User: The target is the ubiquitin-like protein ATG12 from Ascidiacea, possibly one domain of it, and the binder is a nanobody.

Target: EDAKTEDDRPTKVDVLLRPAGDAPILKKKKWQVDSAKTVEWVVGFLRKLLKCEDSDSLFLYVNQAFAPSPDRDIGSLYECFGSDEKLVLHYAKTQAWG

Starting nanobody: QVQLVESGGGSVQAGGSLRLSCAASGNISSFFLLGWFRQAPGKEREGVAALLVGYGMTYYADSVKGRFTVSLDNAKNTVYLQMNSLKPEDTALYYCAADRDIGSMLLLSEDNYKYWGQGTQVTVSA

This is the structural model for those sequences.
Amino acid sequence: EDAKTEDDRPTKVDVLLRPAGDAPILKKKKWQVDSAKTVEWVVGFLRKLLKCEDSDSLFLYVNQAFAPSPDRDIGSLYECFGSDEKLVLHYAKTQAWG
Amino acid sequence: QVQLVESGGGSVQAGGSLRLSCAASGNISSFFLLGWFRQAPGKEREGVAALLVGYGMTYYADSVKGRFTVSLDNAKNTVYLQMNSLKPEDTALYYCAADRDIGSMLLLSEDNYKYWGQGTQVTVSA
């Protein structure tokens, strides 16, 4: 019944980025992201980091199966899918329609 | 040890341009992240521009996007901030900052930067 301890809602989320399929392996896989940033923002960051051309596809998945809405914030994803104080996201250059 | 020294500050009328320089005592290409910050009197220091060395990736605060450009000259061991179309709101003490690693995608967060210069004053009069 100790309600005195507040839930610590992080303003920043630890994200672990893992490659899927033929995506390149990042040298730095663990990143801290502002919880207010969207999935689309993270994809944009990754596209620049991976030097994707405009015609290249880049997809972001939760648990290798769920592709979150581009406008969903990272904090919301962490609340729903986070574990062990981190959010694991997979990135892929090919579609996962199978 | 690495030292960062800013120069190029001064006074300019609104609409003018200035180019700030940040010279590194060590090999500047050994850094992964280079950035510029500014602090106006009575305000918190804020990130202005960042560059990821080797990736060619730059990032800017919305308030300066399209007006400021960060660049790196490896041969001169210097990072630059070209400031065009200056406004009185750009008046601040400008700092160069750097780090050999990056923990956060928040490229304009002070927490990413271990090394800091002493600052150079930019004053923009109306």

What is the site like?

Model: It combines a strand bearing target W31, Q32 and V33 with a helix bearing W41, V42, F45 and L49. Charged target residues, including K12, K28, D34 and K37, lie around it. Numbering is sequential along each chain, not an antibody scheme. All structures and binding effects here are computed, not measured.

User: The first step is Y55->P + S104->L. In the binder, Y55 of CDR2 rests on target L49, and S104 of CDR3 hydrogen-bonds to the backbone of target Q32. What happens?

Model: The pair is predicted to impair binding, and the variant has no reliable placement. Proline may constrain the loop, and leucine cannot make serine's hydrogen bond, but either could be responsible. The starting design remains the current lead.

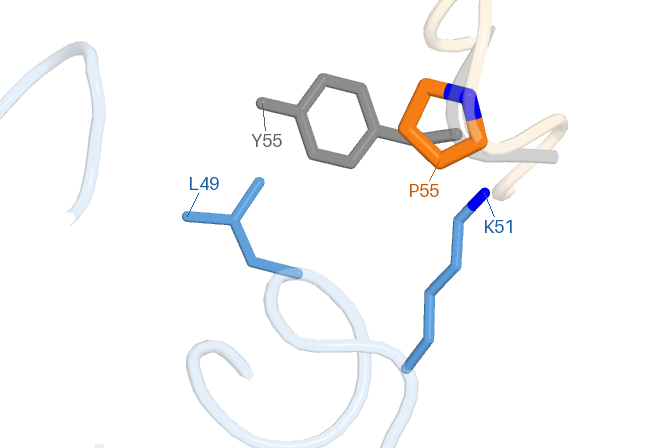
Y55->P overlaid on the earlier pose near target L49 and K51, with the old side chain gray, the new one orange and target residues blue. Throughout, dashed lines are the polar contacts of just the one model drawn; the text counts only contacts that most of the models share.

User: What about Y55->Q + M105->T? Besides Y55's contact with L49, binder M105 nestles among target W31, V33, W41, V42 and F45.

Model: This is computed to be unfavorable and is dropped. No dependable pose emerges. Short, polar threonine probably fills that hydrophobic pocket poorly, though glutamine may contribute.

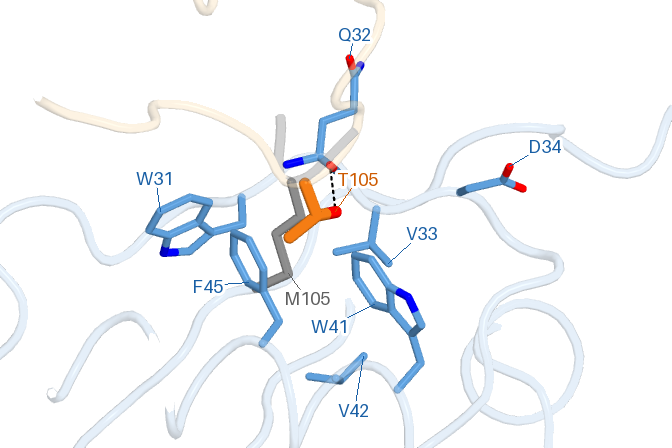
M105->T with target W31, V33, W41, V42 and F45.

User: Next is G103->S + L106->E in CDR3. G103 pairs backbones with target Q32, and L106 leans on target D34.

Model: Predicted affinity rises, making this the current lead. S103 keeps the backbone bond, while E106 contacts target W41 and forms a salt bridge with K37. That plausibly outweighs its proximity to negative D34 and the loss of binder D101's bridge to target K28, although serine's share is unknown.

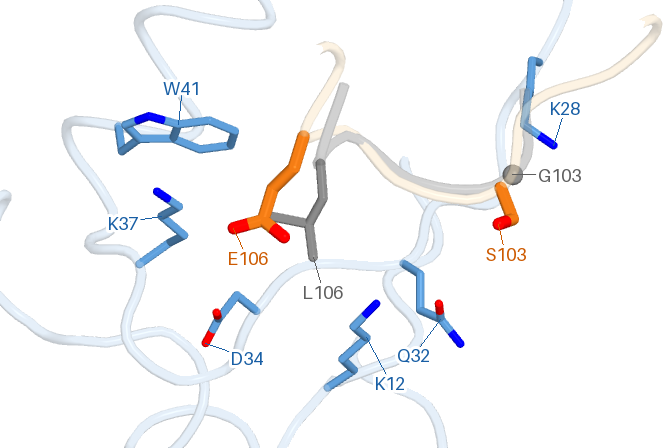
G103->S + L106->E with target Q32, D34, K37 and W41.

User: Binder D111, in CDR3, forms a salt bridge with target K12. How does D111->S fare?

Model: It is predicted to be harmless but brings no gain, so D111 stays. Serine only grazes K12, suggesting that the bridge adds little, as is common where water competes for the charges.

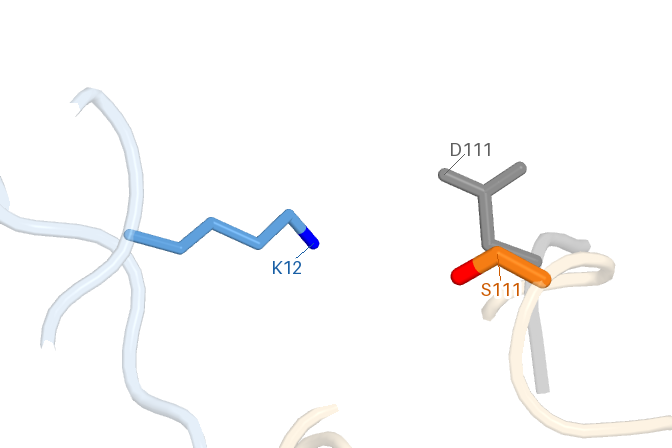
D111->S beside target K12.

User: And L107->I + D111->E? Binder L107 lies against target F45, and D111 has its K12 bridge.

Model: Predicted affinity holds steady, and the current lead is unchanged. Both conservative replacements keep those contacts. Binder Y55 gains a hydrogen bond to the target K27 backbone and D101 regains its K28 bridge, without evident benefit.

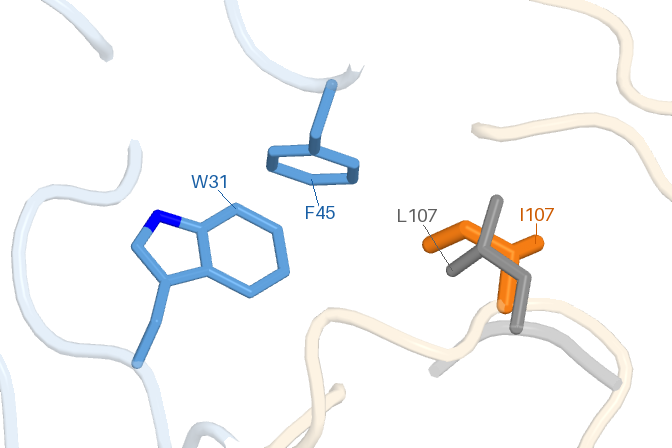
L107->I with target W31 and F45.

User: Now Y55->I + M105->K. Binder Y55 touches target L49 and hydrogen-bonds with K28 and K51, while M105 occupies the pocket beside W31.

Model: The combination is predicted to impair binding severely and is discarded. The model cannot place it with confidence. Burying lysine's charge among hydrophobic residues would be costly, which fits the threonine result, but position 55 changes in both cases.

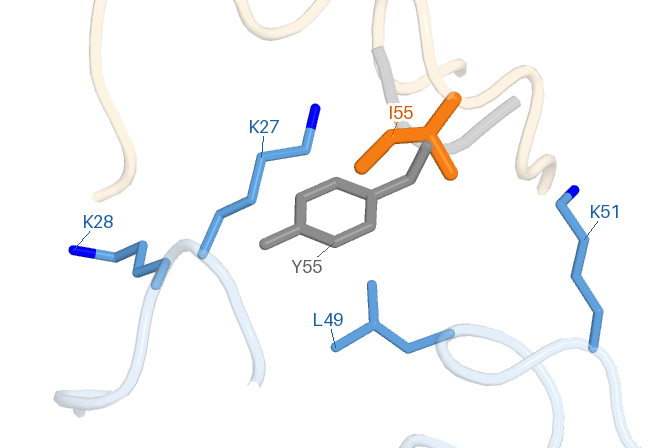
Y55->I overlaid on the earlier pose, with target K27, K28, L49 and K51.

User: What of M57->S + I102->L? M57 in CDR2 covers target F45, K48 and L49. I102 in CDR3 contacts target K28 and W31, its backbone bonding to K28.

Model: The result is computed to be neutral, so neither is kept. L102 preserves isoleucine's contacts, and the D111 bridge disappears. S57 hardly reaches the helix, but binder Y59 now meets target F45, perhaps compensating.

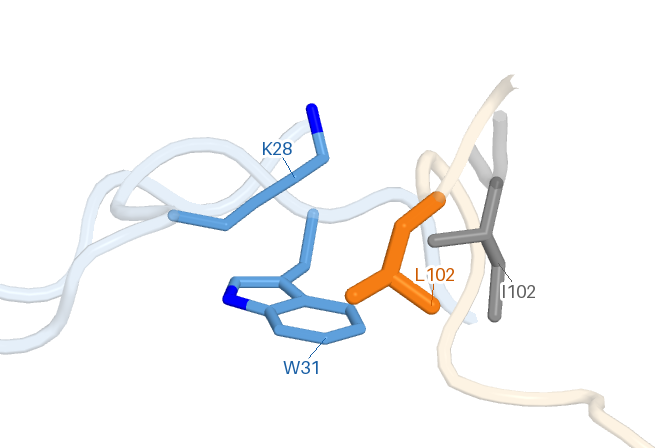
I102->L with target K28 and W31.

User: Binder E106 touches target W41 and bridges to K37, with D34 nearby. What does E106->R do?

Model: Predicted affinity falls sharply, so glutamate stays. No trustworthy pose is found. Arginine might have suited D34, but it removes the bridge and would bring positive charge toward K37. With this mutation tested alone, the inference is that this spot suits a negative charge better than a bulky positive one.

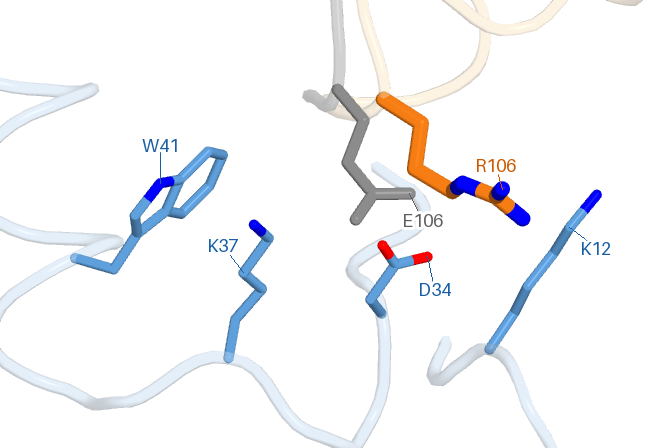
E106->R with target D34, K37 and W41.

User: Then comes I102->M + S104->R. Binder I102 contacts target K28 and W31, while S104 now only brushes W31 and Q32.

Model: Together they are predicted to improve binding and give the new current lead. M102 keeps the K28 backbone bond and W31 contact. R104 stretches along target Q32 and K12, despite sharing K12's charge. Binder E106 trades its K37 bridge for contact with V33 and D34, including a hydrogen bond to the D34 backbone. Broader coverage of the strand may explain the gain.

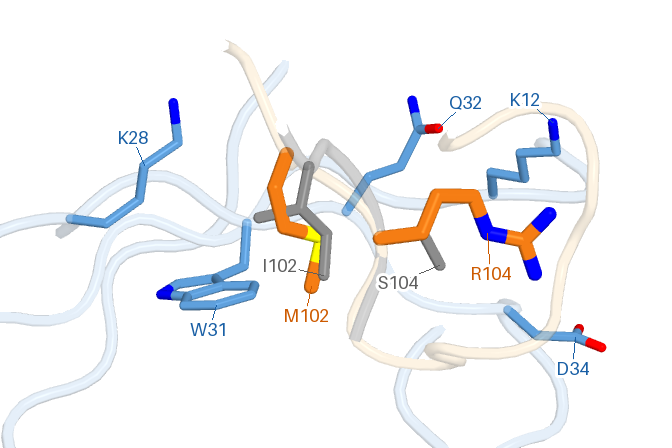
I102->M + S104->R with target K12, K28, W31 and Q32.

User: How about Y55->V + D111->E? Binder Y55 touches target L49 and bonds through its backbone to K51, and D111 bridges to K12.

Model: The pair is predicted to be harmless, with no advantage, and is not adopted. V55 loses L49 but retains the backbone bond, and E111 retains the bridge. The ring thus seems dispensable here, which points suspicion toward the partner mutations in earlier steps at position 55.

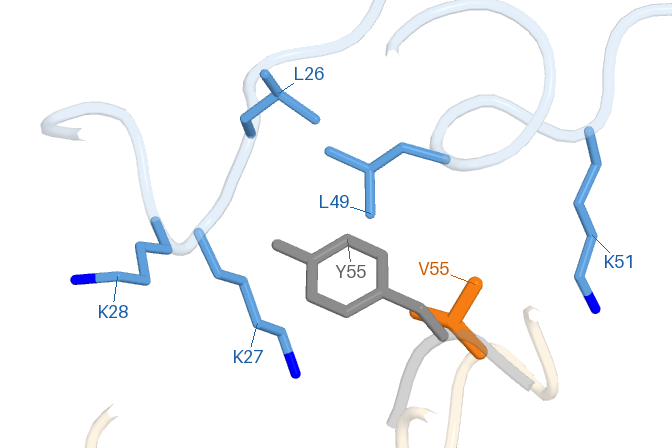
Y55->V with target K27, K28, L49 and K51.

User: Consider L52->F + Y55->W in CDR2. L52 lightly touches target W31 and L49, and Y55 contacts L49 and K51.

Model: This is computed to be strongly unfavorable, leaving the current lead in place. The binder's position becomes uncertain. Larger rings at both sites may crowd the interface, but their effects cannot be separated.

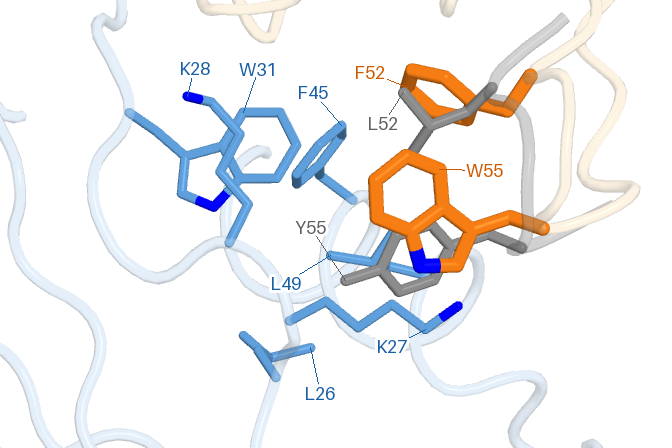
L52->F + Y55->W with target K28, W31, F45 and L49.

User: Binder G54, also in CDR2, has no consistent target contact. What follows from G54->D?

Model: The mutation is predicted to be helpful and joins the current lead. D54 forms a salt bridge with target K27. Since nothing else is mutated, the credit is aspartate's, probably because it complements this lysine-rich loop.

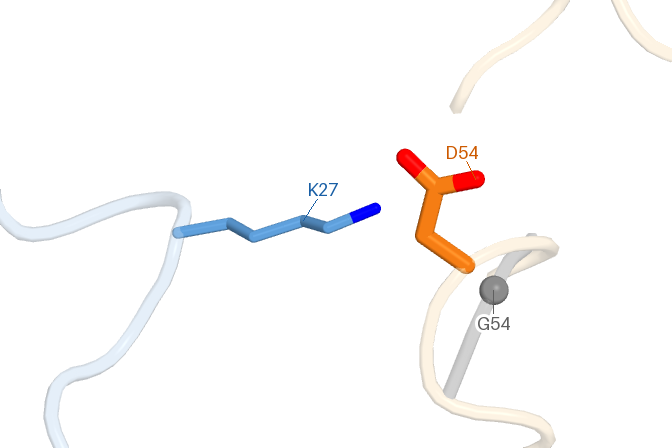
G54->D beside target K27.

User: And M57->I, where methionine lies over target F45, K48 and L49?

Model: Predicted affinity is essentially unchanged, so M57 stays. Isoleucine keeps K48 and L49 but loses F45, while binder M105 gains target V15. As with serine, position 57 apparently need not reach F45.

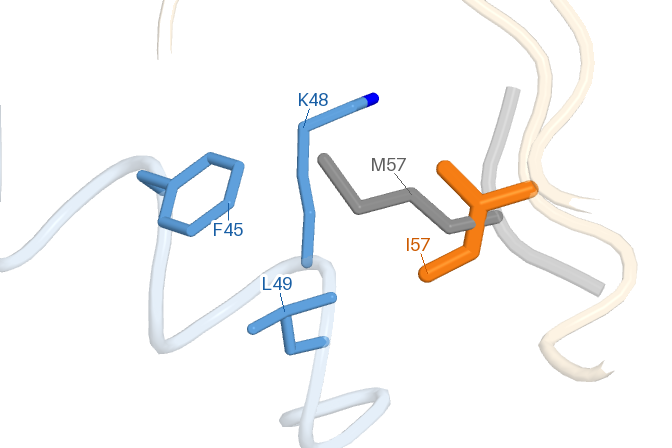
M57->I with target F45, K48 and L49.

User: What about R104->K + L107->Y? Binder R104 contacts target K12 and Q32 and now bridges to D34. L107 sits against F45.

Model: Predicted affinity falls steeply, and both are rejected. There is no credible pose to inspect. Lysine keeps the charge but lacks arginine's broad hydrogen-bonding group, and tyrosine may be too large where leucine and isoleucine fit. Either could account for it.

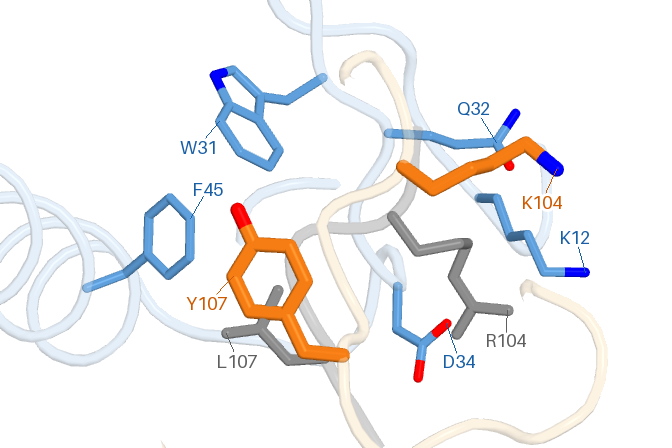
R104->K + L107->Y overlaid on the earlier pose, with target K12, Q32, D34 and F45.

User: Next, L33->A + M57->A. Binder L33, in CDR1, has no lasting target contact, while M57 covers target F45, K48 and L49.

Model: This is computed to be favorable and becomes the current lead. A33 stays off the target and A57 scarcely touches it. Binder Y59, however, now lies against F45 and K48 and hydrogen-bonds to the F45 backbone, while M102 loses K28 and W31. Trimming position 57 may make room for Y59. Yet serine there brought no gain in its own pairing, so A33 may matter in ways the contacts do not explain.

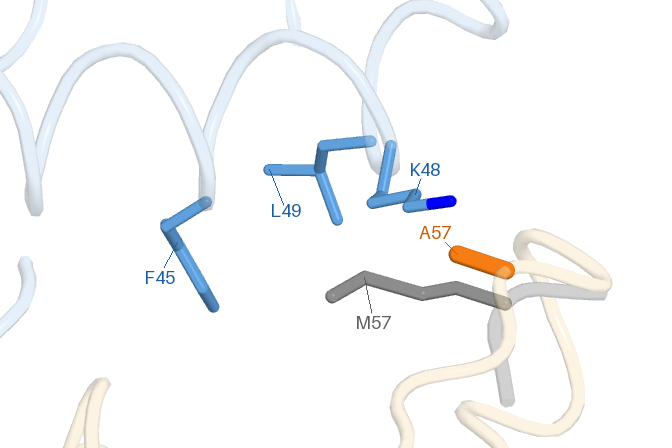
M57->A with target F45, K48 and L49.

User: What happens with R104->S + E106->D? Binder R104 contacts target K12, Q32 and D34. E106 touches V33, D34, K37 and W41 and bonds to the D34 backbone.

Model: These mutations are predicted to be harmful and are not kept. S104 merely skims W31 and Q32, and D106 makes only faint contact with K37 and W41. Aspartate preserves the charge, so lost reach at one or both positions is the likely cause.

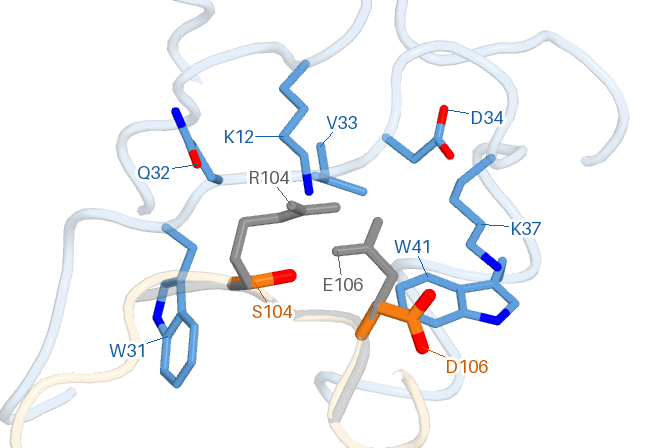
R104->S + E106->D with target K12, Q32, D34, K37 and W41.

User: Which design is best overall?

Model: The one carrying L33->A + G54->D + M57->A + I102->M + G103->S + S104->R + L106->E. Its predicted binding is far better than the start's, with a confidently modelled interface.

Final nanobody: QVQLVESGGGSVQAGGSLRLSCAASGNISSFFALGWFRQAPGKEREGVAALLVDYGATYYADSVKGRFTVSLDNAKNTVYLQMNSLKPEDTALYYCAADRDMSRMELLSEDNYKYWGQGTQVTVSA

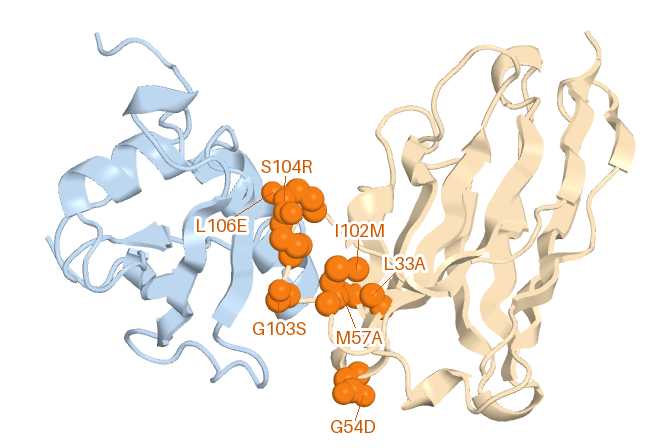
The final complex, with the target pale blue, the binder pale orange and side chains differing from the start as orange spheres.

User: So what does this target want from a binder?

Model: The predictions favor a CDR3 that pairs backbones with target Q32 through positions 103 and 105, with hydrophobic M105 filling the pocket of W31, V33, W41, V42 and F45. Beside it they favor long side chains: arginine at 104 reaching target Q32 and D34, and glutamate at 106 reaching the D34 backbone, K37 and W41. Leucine or isoleucine at 107 covers F45.

Elsewhere, binder F32 meets target K28 and W31, Y55 meets L49 and the lysine-rich loop, and Y59 lies along the helix, with a small residue at 57. Aspartate at 54 is favored, although its K27 bridge is not among the final contacts. Position 111 is tolerant.

The clearest thing to avoid is arginine at 106. On the weaker evidence of paired mutations, the predictions also disfavor polar or charged residues at 105, shortening 104 and 106 together, and larger aromatics at 52, 55 or 107.